Mutating a nanobody against a cyclic nucleotide-binding domain protein

The target was a cyclic nucleotide-binding domain-containing protein from Alphaproteobacteria.

Target sequence: MEQILVAAATLPVSVLGPRAVLVNEGARTGKLYILKSGDLEVVRDGSTVAAIGDPGSVIGDMSALLDLPHSATVRTRNGAEVHVADDADAFLDAHPAAARHIAKLLAARLHKTTALLVDMRRQAKVREDQVMFDKIFALLE

Starting nanobody, numbered sequentially along the chain: QVQLVESGGALVQPGGSLRLSCAASGFTISDARARWYRQAPGKEREWVAGMIPPLLGPSYEDSVKGRFTISRDDARNTVYLQMNSLKPEDTAVYYCNVHHGHTYWGQGTQVTVSS

Structure prediction before any mutation:
Amino acid sequence: MEQILVAAATLPVSVLGPRAVLVNEGARTGKLYILKSGDLEVVRDGSTVAAIGDPGSVIGDMSALLDLPHSATVRTRNGAEVHVADDADAFLDAHPAAARHIAKLLAARLHKTTALLVDMRRQAKVREDQVMFDKIFALLE
Amino acid sequence: QVQLVESGGALVQPGGSLRLSCAASGFTISDARARWYRQAPGKEREWVAGMIPPLLGPSYEDSVKGRFTISRDDARNTVYLQMNSLKPEDTAVYYCNVHHGHTYWGQGTQVTVSS
């Protein structure tokens, strides 16, 4: 956490009031966002599905790294300050510690997702579901 | 000297086609991440298309999908954007962006679609 905030201190800060949209679902901005202060919420299908309040939290890492659309809208609840890397590649090139931090975050997400899929496969009772999981695991290698 | 140079921007009528080129010098693009962005007056720069070989093939912003094609020619060290069925909404300065150990930007090329 501290190392990501040290790297982010070199970035411009965006100050957002209450209920301000940081990123829209489906957008591909090429930007990386790091929470400095305040709180954010993740919104999907009109419902809040997660909250983000820890300074150093990273928003938009998969989108920035792979040019994928954001999977959800992220907006403030009561307001927030965020560090903005307008060019995520340039920021990560300049800050290897930040890049290593994001690699660990992504590896942890993959580990958790894989563990869930293993549990779901163990509970699958029909052959069609078992075949589907085998295909999924072949893609995850 | 390392640089990216865009070319091919022009004034065209709606429904027309253009091919933009992004020629790289001073480095090889064969394993580089390549992207096209565009910026209309008074708007923020937006991502249009990109490729991340060999990890991911070409991808596109929804509004250009099916009309635009990103490609590259390794022998000419050049990235292309083929733009078909152009609309007035496609009017913008188009920028090439390449990442290969460093981030490189071109100077931009103006595309204007108007009747």

All structures and binding outcomes here were predicted by computer, and none was measured.

Step 1 made I52W and P58T in the nanobody's CDR2. I52 had rested against target L66, while P58 had no lasting contact. After both mutations, predicted affinity was about the same, so the starting design remained the running best. W52 only grazed target L65, and T58 stayed clear. Binder E44 and R45 picked up contacts with target T29, and binder W47 gained a backbone hydrogen bond with target R28, while binder T103 lost its bond to target A90. The gains and losses may have cancelled out.

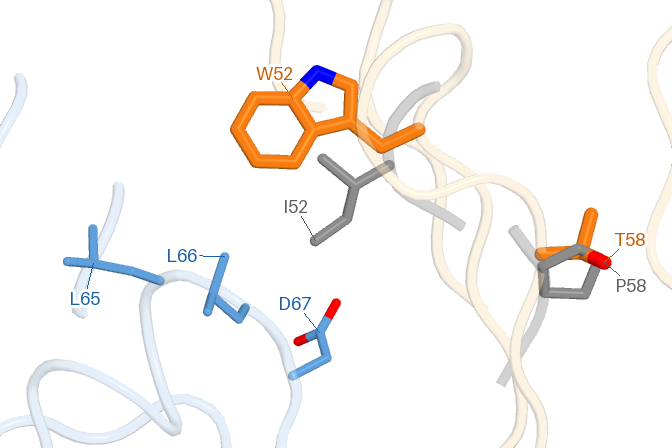
I52W and P58T near target L65, L66 and D67, with old side chains in gray, new ones in orange and target residues in blue. In every panel, a dashed line is a polar contact in that particular model; only those that persist from model to model count as bonds in the text.

Step 2 paired R33W with I52N. R33, in CDR1, had formed salt bridges with target D67 and D89 and hydrogen bonds to the backbone of target A64 and L65, next to the L66 that binder I52 touched. The pair seemed to leave predicted affinity far lower. No reliable pose emerged, but a bulky ring among acidic groups or a polar amide against a leucine could each have been costly.

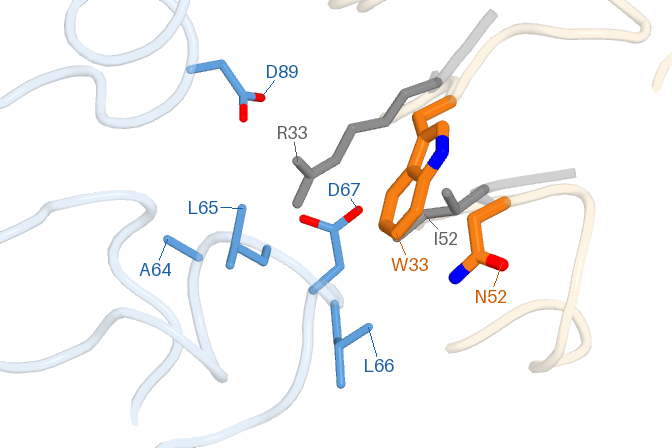
R33W and I52N with target A64 through D67 and D89.

Step 3 combined R33S, at that same salt-bridging arginine, with S59F, at a CDR2 serine that had just brushed target D67. The variant's modelled binding fell far short of the running best. Its position on the target was uncertain, and the effect of shortening residue 33 could not be separated from that of adding a phenyl ring near an aspartate.

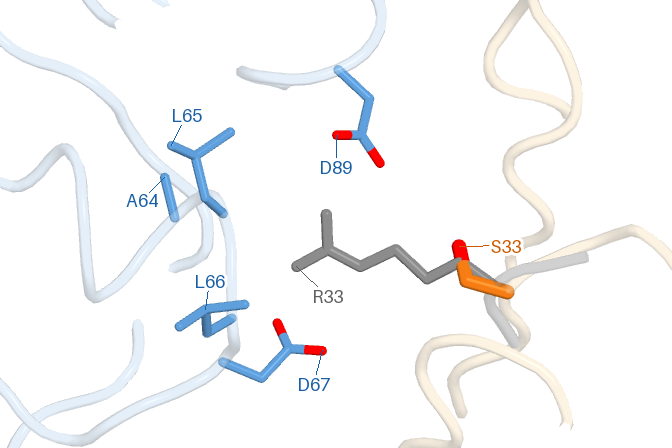
R33S laid onto the earlier pose, with target A64 through D67 and D89.

Step 4 was H99Y in CDR3, where the histidine had lain against target D89 and D93 and hydrogen bonded to D93. After this mutation, computed affinity was roughly unchanged, and H99 stayed. The tyrosine reproduced those contacts, although binder T103 lost its bond to target A90. Either ring could apparently supply a flat face and a hydrogen-bonding group.

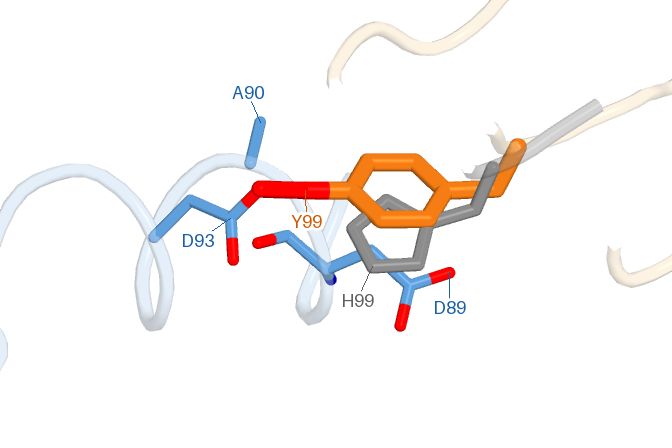
H99Y beside target D89, A90 and D93.

Step 5 was R35Y, at the other CDR1 arginine bridging target D67 and D89. This appeared to leave expected affinity much lower, with no dependable pose. Tyrosine can donate a hydrogen bond but has no positive charge, so the likely cost was leaving two neighbouring carboxylates less well compensated.

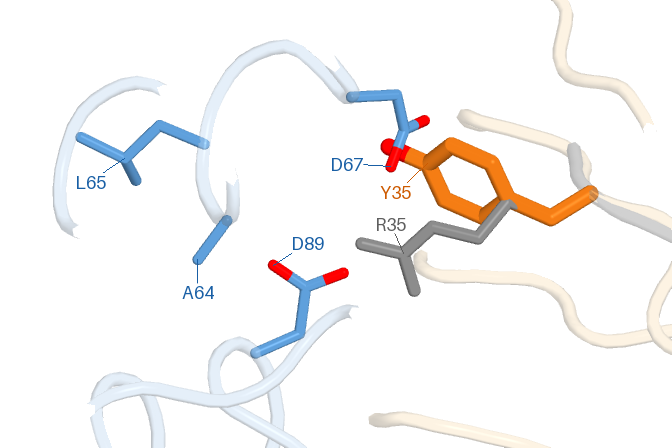
R35Y laid onto the earlier pose, near target D67 and D89.

Step 6 tried R35H with S59D, changing the arginine that paired with target D67 and D89 and the serine at the edge of D67. In the prediction, this variant badly underperformed the running best. It could not be placed with confidence. Histidine is shorter than arginine and mostly neutral, and the new aspartate might have repelled target D67, so either could have contributed.

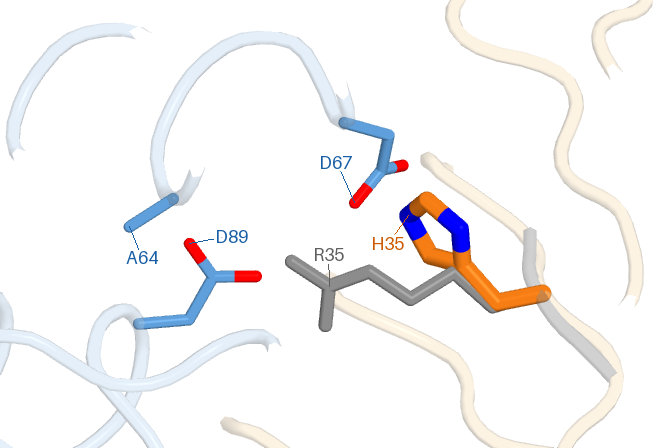
R35H laid onto the earlier pose, with target A64, D67 and D89.

Step 7 was I52V, which trimmed one carbon from the side chain touching target L66. After the trim, predicted affinity was lower. The pose became uncertain, perhaps because valine was too short to cover this hydrophobic spot.

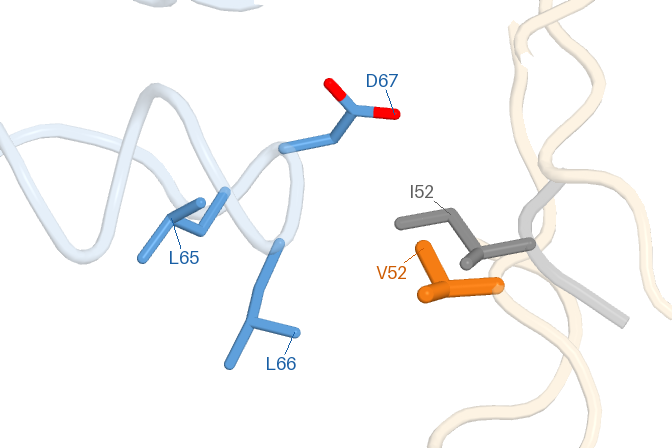
I52V next to target L65, L66 and D67.

Step 8 made R35S and H99Q. The arginine had paired with target D67 and D89, and the histidine had met target D89 and D93. Together the mutations seemed to leave modelled affinity far lower, and no trustworthy complex formed. Losing the charge at 35 was a plausible cause given step 5, which left the glutamine's own effect unknown.

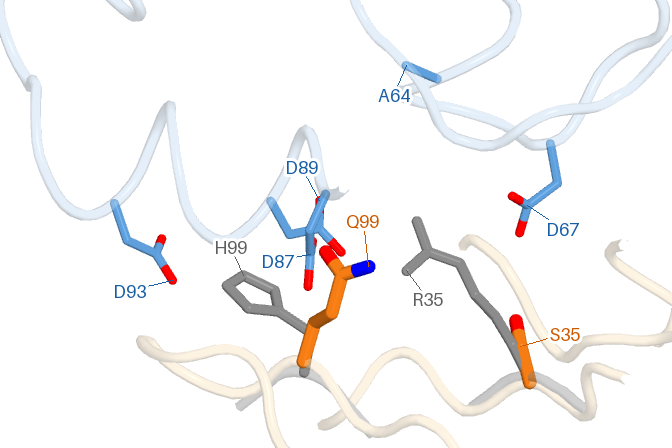
R35S and H99Q laid onto the earlier pose, with target D67, D87, D89 and D93.

Step 9 replaced both arginines facing target D67 and D89, with R33A and R35D. The variant's predicted binding trailed the running best by a wide margin. There was no firm pose to inspect, but exchanging two positive charges for a negative one probably turned attraction into repulsion.

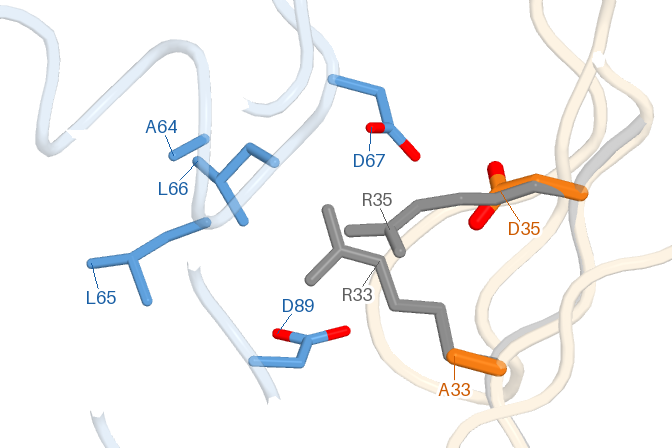
R33A and R35D laid onto the earlier pose, with target A64 through D67 and D89.

Step 10 joined L56I in CDR2 to H102Q in CDR3. L56 had leaned on target L66, and H102 had only skimmed target D93. After these mutations, computed affinity was lower and the pose was unresolved. Isoleucine branches closer to the backbone and may have fitted less well, though H102Q could also have been responsible.

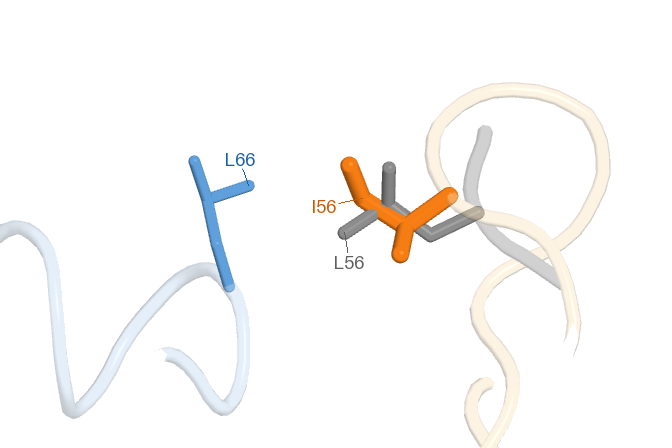
L56I beside target L66.

Step 11 made R33A and R35K, again at the arginines bridging target D67 and D89. This seemed to leave predicted affinity about where it was, and the running best stood. However, the nanobody now sat differently, with its A33 against target M120 and its K35 against target M120 and M132. The tie therefore gave no evidence that lysine could replace arginine at the original site.

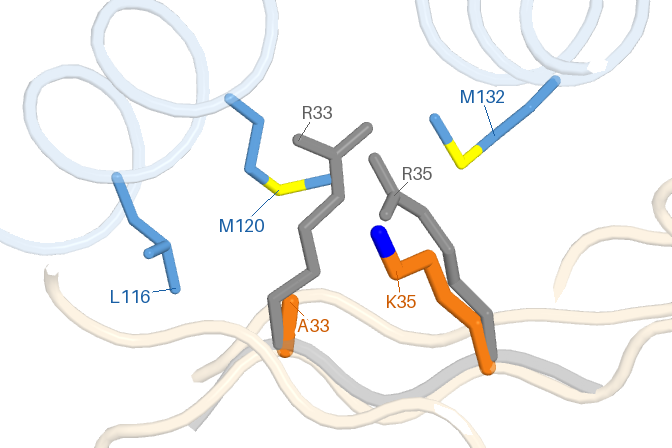
R33A and R35K with the old binder laid onto the variant's pose, near target L116, M120 and M132.

Step 12 tested R33A alone, removing its salt bridges to target D67 and D89 and its bonds to the backbone of target A64 and L65. The variant's modelled binding roughly paralleled the running best, and it was not adopted. A33 made no steady contact. Binder R45 and W47 gained hydrogen bonds to the backbone of target T29 and R28 respectively, while binder T103 let go of target A90. R33 thus looked dispensable with R35 present, suggesting that steps 2 and 3 suffered from the particular replacements or their partner mutations.

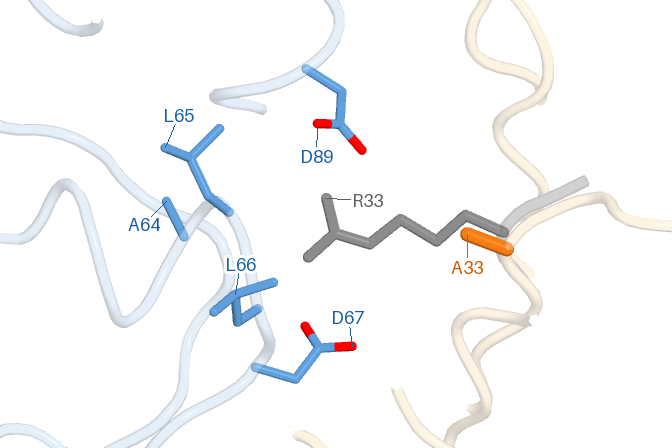
R33A with target A64 through D67 and D89.

Step 13 combined S59K and T103W. S59 had lightly touched target D67, and T103, in CDR3, had hydrogen bonded to the backbone of target A90. After the two mutations, expected affinity was far lower, without a convincing pose. That hydrogen bond had vanished in earlier ties, so crowding by the tryptophan or a poorly accommodated lysine seemed a likelier explanation than its loss.

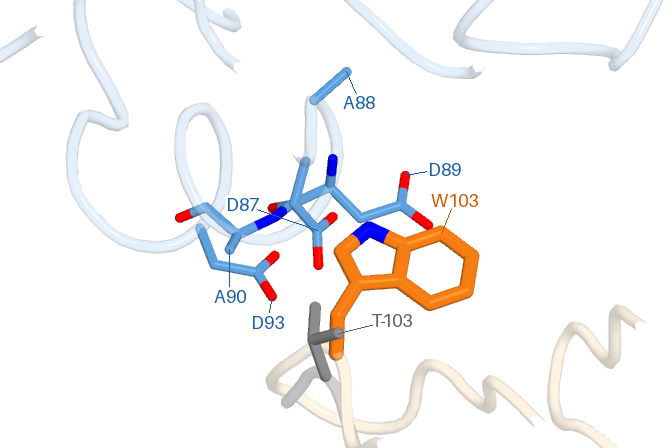
T103W laid onto the earlier pose, with target D87 through A90 and D93.

Step 14 made I52W and L56Y, putting aromatic rings in place of two CDR2 residues that had rested on target L66. The pair appeared to leave predicted affinity higher, and it became the running best. Y56 lay against target D67 and hydrogen bonded to it, while W52 grazed target L65. Binder R45 gained a bond to the backbone of target T29, and binder T103 lost its bond to target A90. Tyrosine's hydroxyl suits an aspartate and may explain the gain, but L56Y was never tested without W52.

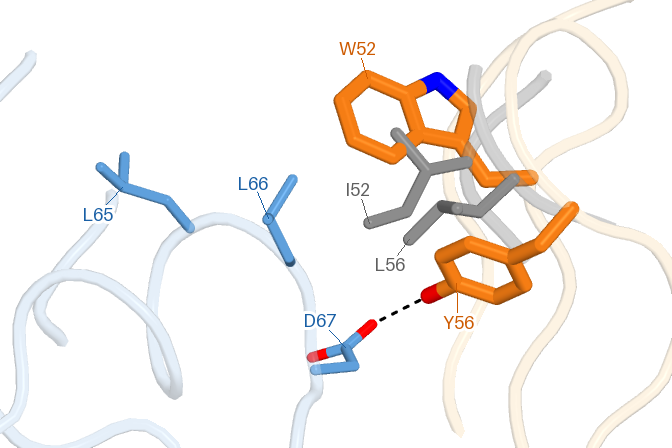
L56Y and I52W near target L65, L66 and D67.

Step 15 added L55I to that design, at a CDR2 leucine in marginal contact with target L66. The variant's computed binding outperformed the running best, and the mutation was carried forward. I55 touched the same residue just as lightly, so the contacts did not explain the improvement.

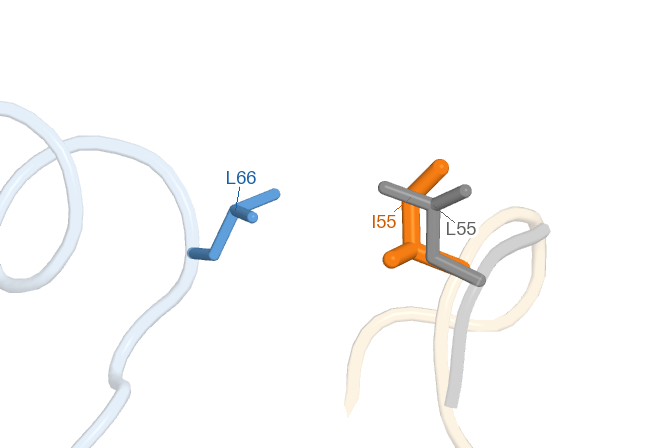
L55I beside target L66.

Step 16 was W52R, where the tryptophan had been brushing target L65 and L66. After this mutation, predicted affinity was far lower, and no clear pose remained. A charged group probably suited those leucines poorly, even at a position where contact had been light.

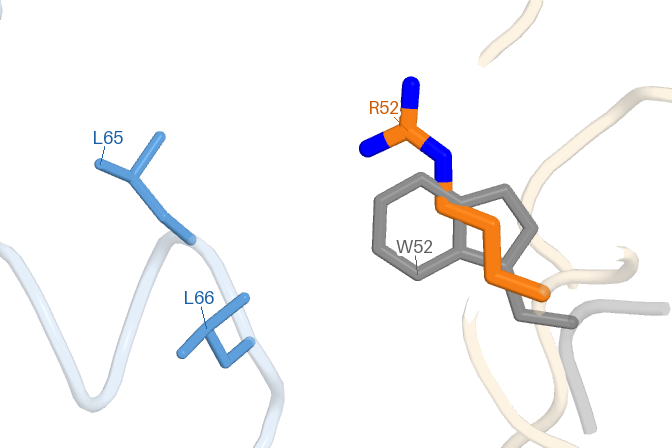
W52R near target L65 and L66.

Step 17 paired R35K with the reversion Y56L. R35 had bridged target D67 and D89, and Y56 had hydrogen bonded to target D67. This seemed to leave modelled affinity much lower, with no reliable placement. Lysine keeps the charge but lacks arginine's broad hydrogen-bonding head, and leucine has no hydroxyl, so both may have loosened the hold on target D67.

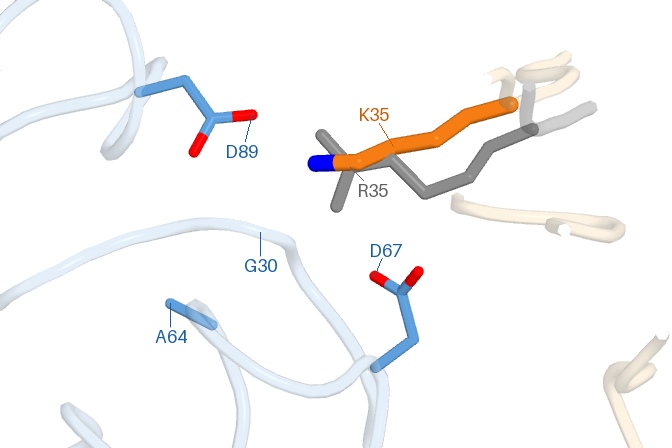
R35K with target G30, A64, D67 and D89.

Step 18 made D31G and T103S. D31, in CDR1, had no persistent contact, while T103 by now rested against target D89 and A90. The variant's predicted binding surpassed the running best, and both mutations were kept. S103 hydrogen bonded to target D87 and still touched A90, binder H99 gained packing against target D93, and G31 stayed out of contact. The smaller serine may have positioned its hydroxyl better, and removing a negative charge may have helped against an acidic surface, but neither mutation was tested alone.

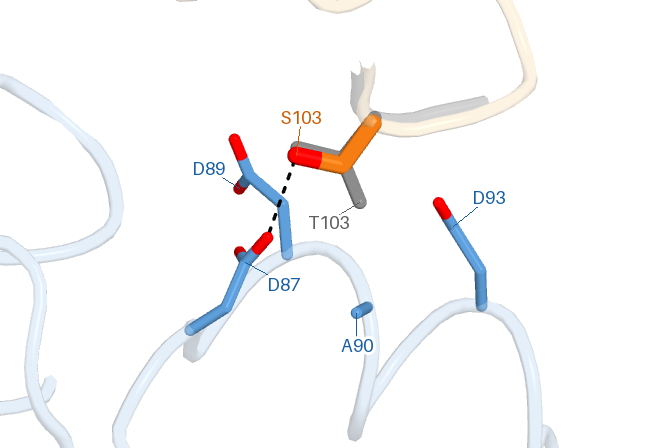
T103S among target D87, D89, A90 and D93.

The best design overall carried D31G, I52W, L55I, L56Y and T103S. It was predicted to bind far better than the start, with a confidently modelled interface.

Final sequence: QVQLVESGGALVQPGGSLRLSCAASGFTISGARARWYRQAPGKEREWVAGMWPPIYGPSYEDSVKGRFTISRDDARNTVYLQMNSLKPEDTAVYYCNVHHGHSYWGQGTQVTVSS

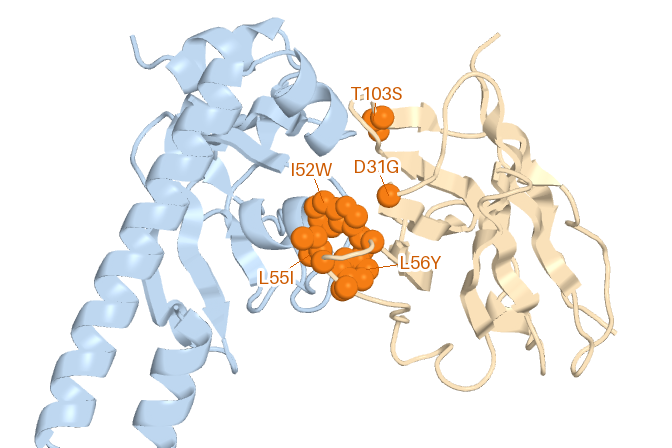
The whole final complex, with the target in pale blue, the binder in pale orange and side chains that differ from the start as orange spheres.

Overall, the predictions favored positive charge and hydrogen-bond donors facing the target's aspartates. The clearest case was arginine at binder position 35, bridging target D67 and D89, since no variant that replaced it confidently kept the original pose. Binder R33 shared those partners but could give way to alanine. The favored design also had tyrosine at 56 for target D67, histidine at 99 for target D93 (tyrosine did about as well), and a small serine at 103 for target D87. The framework took part too: binder Y37, E44, R45 and W47 met the target loop from R28 to K31, with R45 also reaching target D86 and binder W105 bonding to target D87.

Near target L65 and L66, the predictions favored a sizeable hydrophobic residue at binder position 52, either isoleucine or tryptophan, and isoleucine at 55. They argued against neutral or acidic residues at 35, and against valine or arginine at 52. Asparagine at 52, tryptophan at 33 or 103, and phenylalanine or charged residues at 59 also looked risky, although each was seen only alongside another mutation.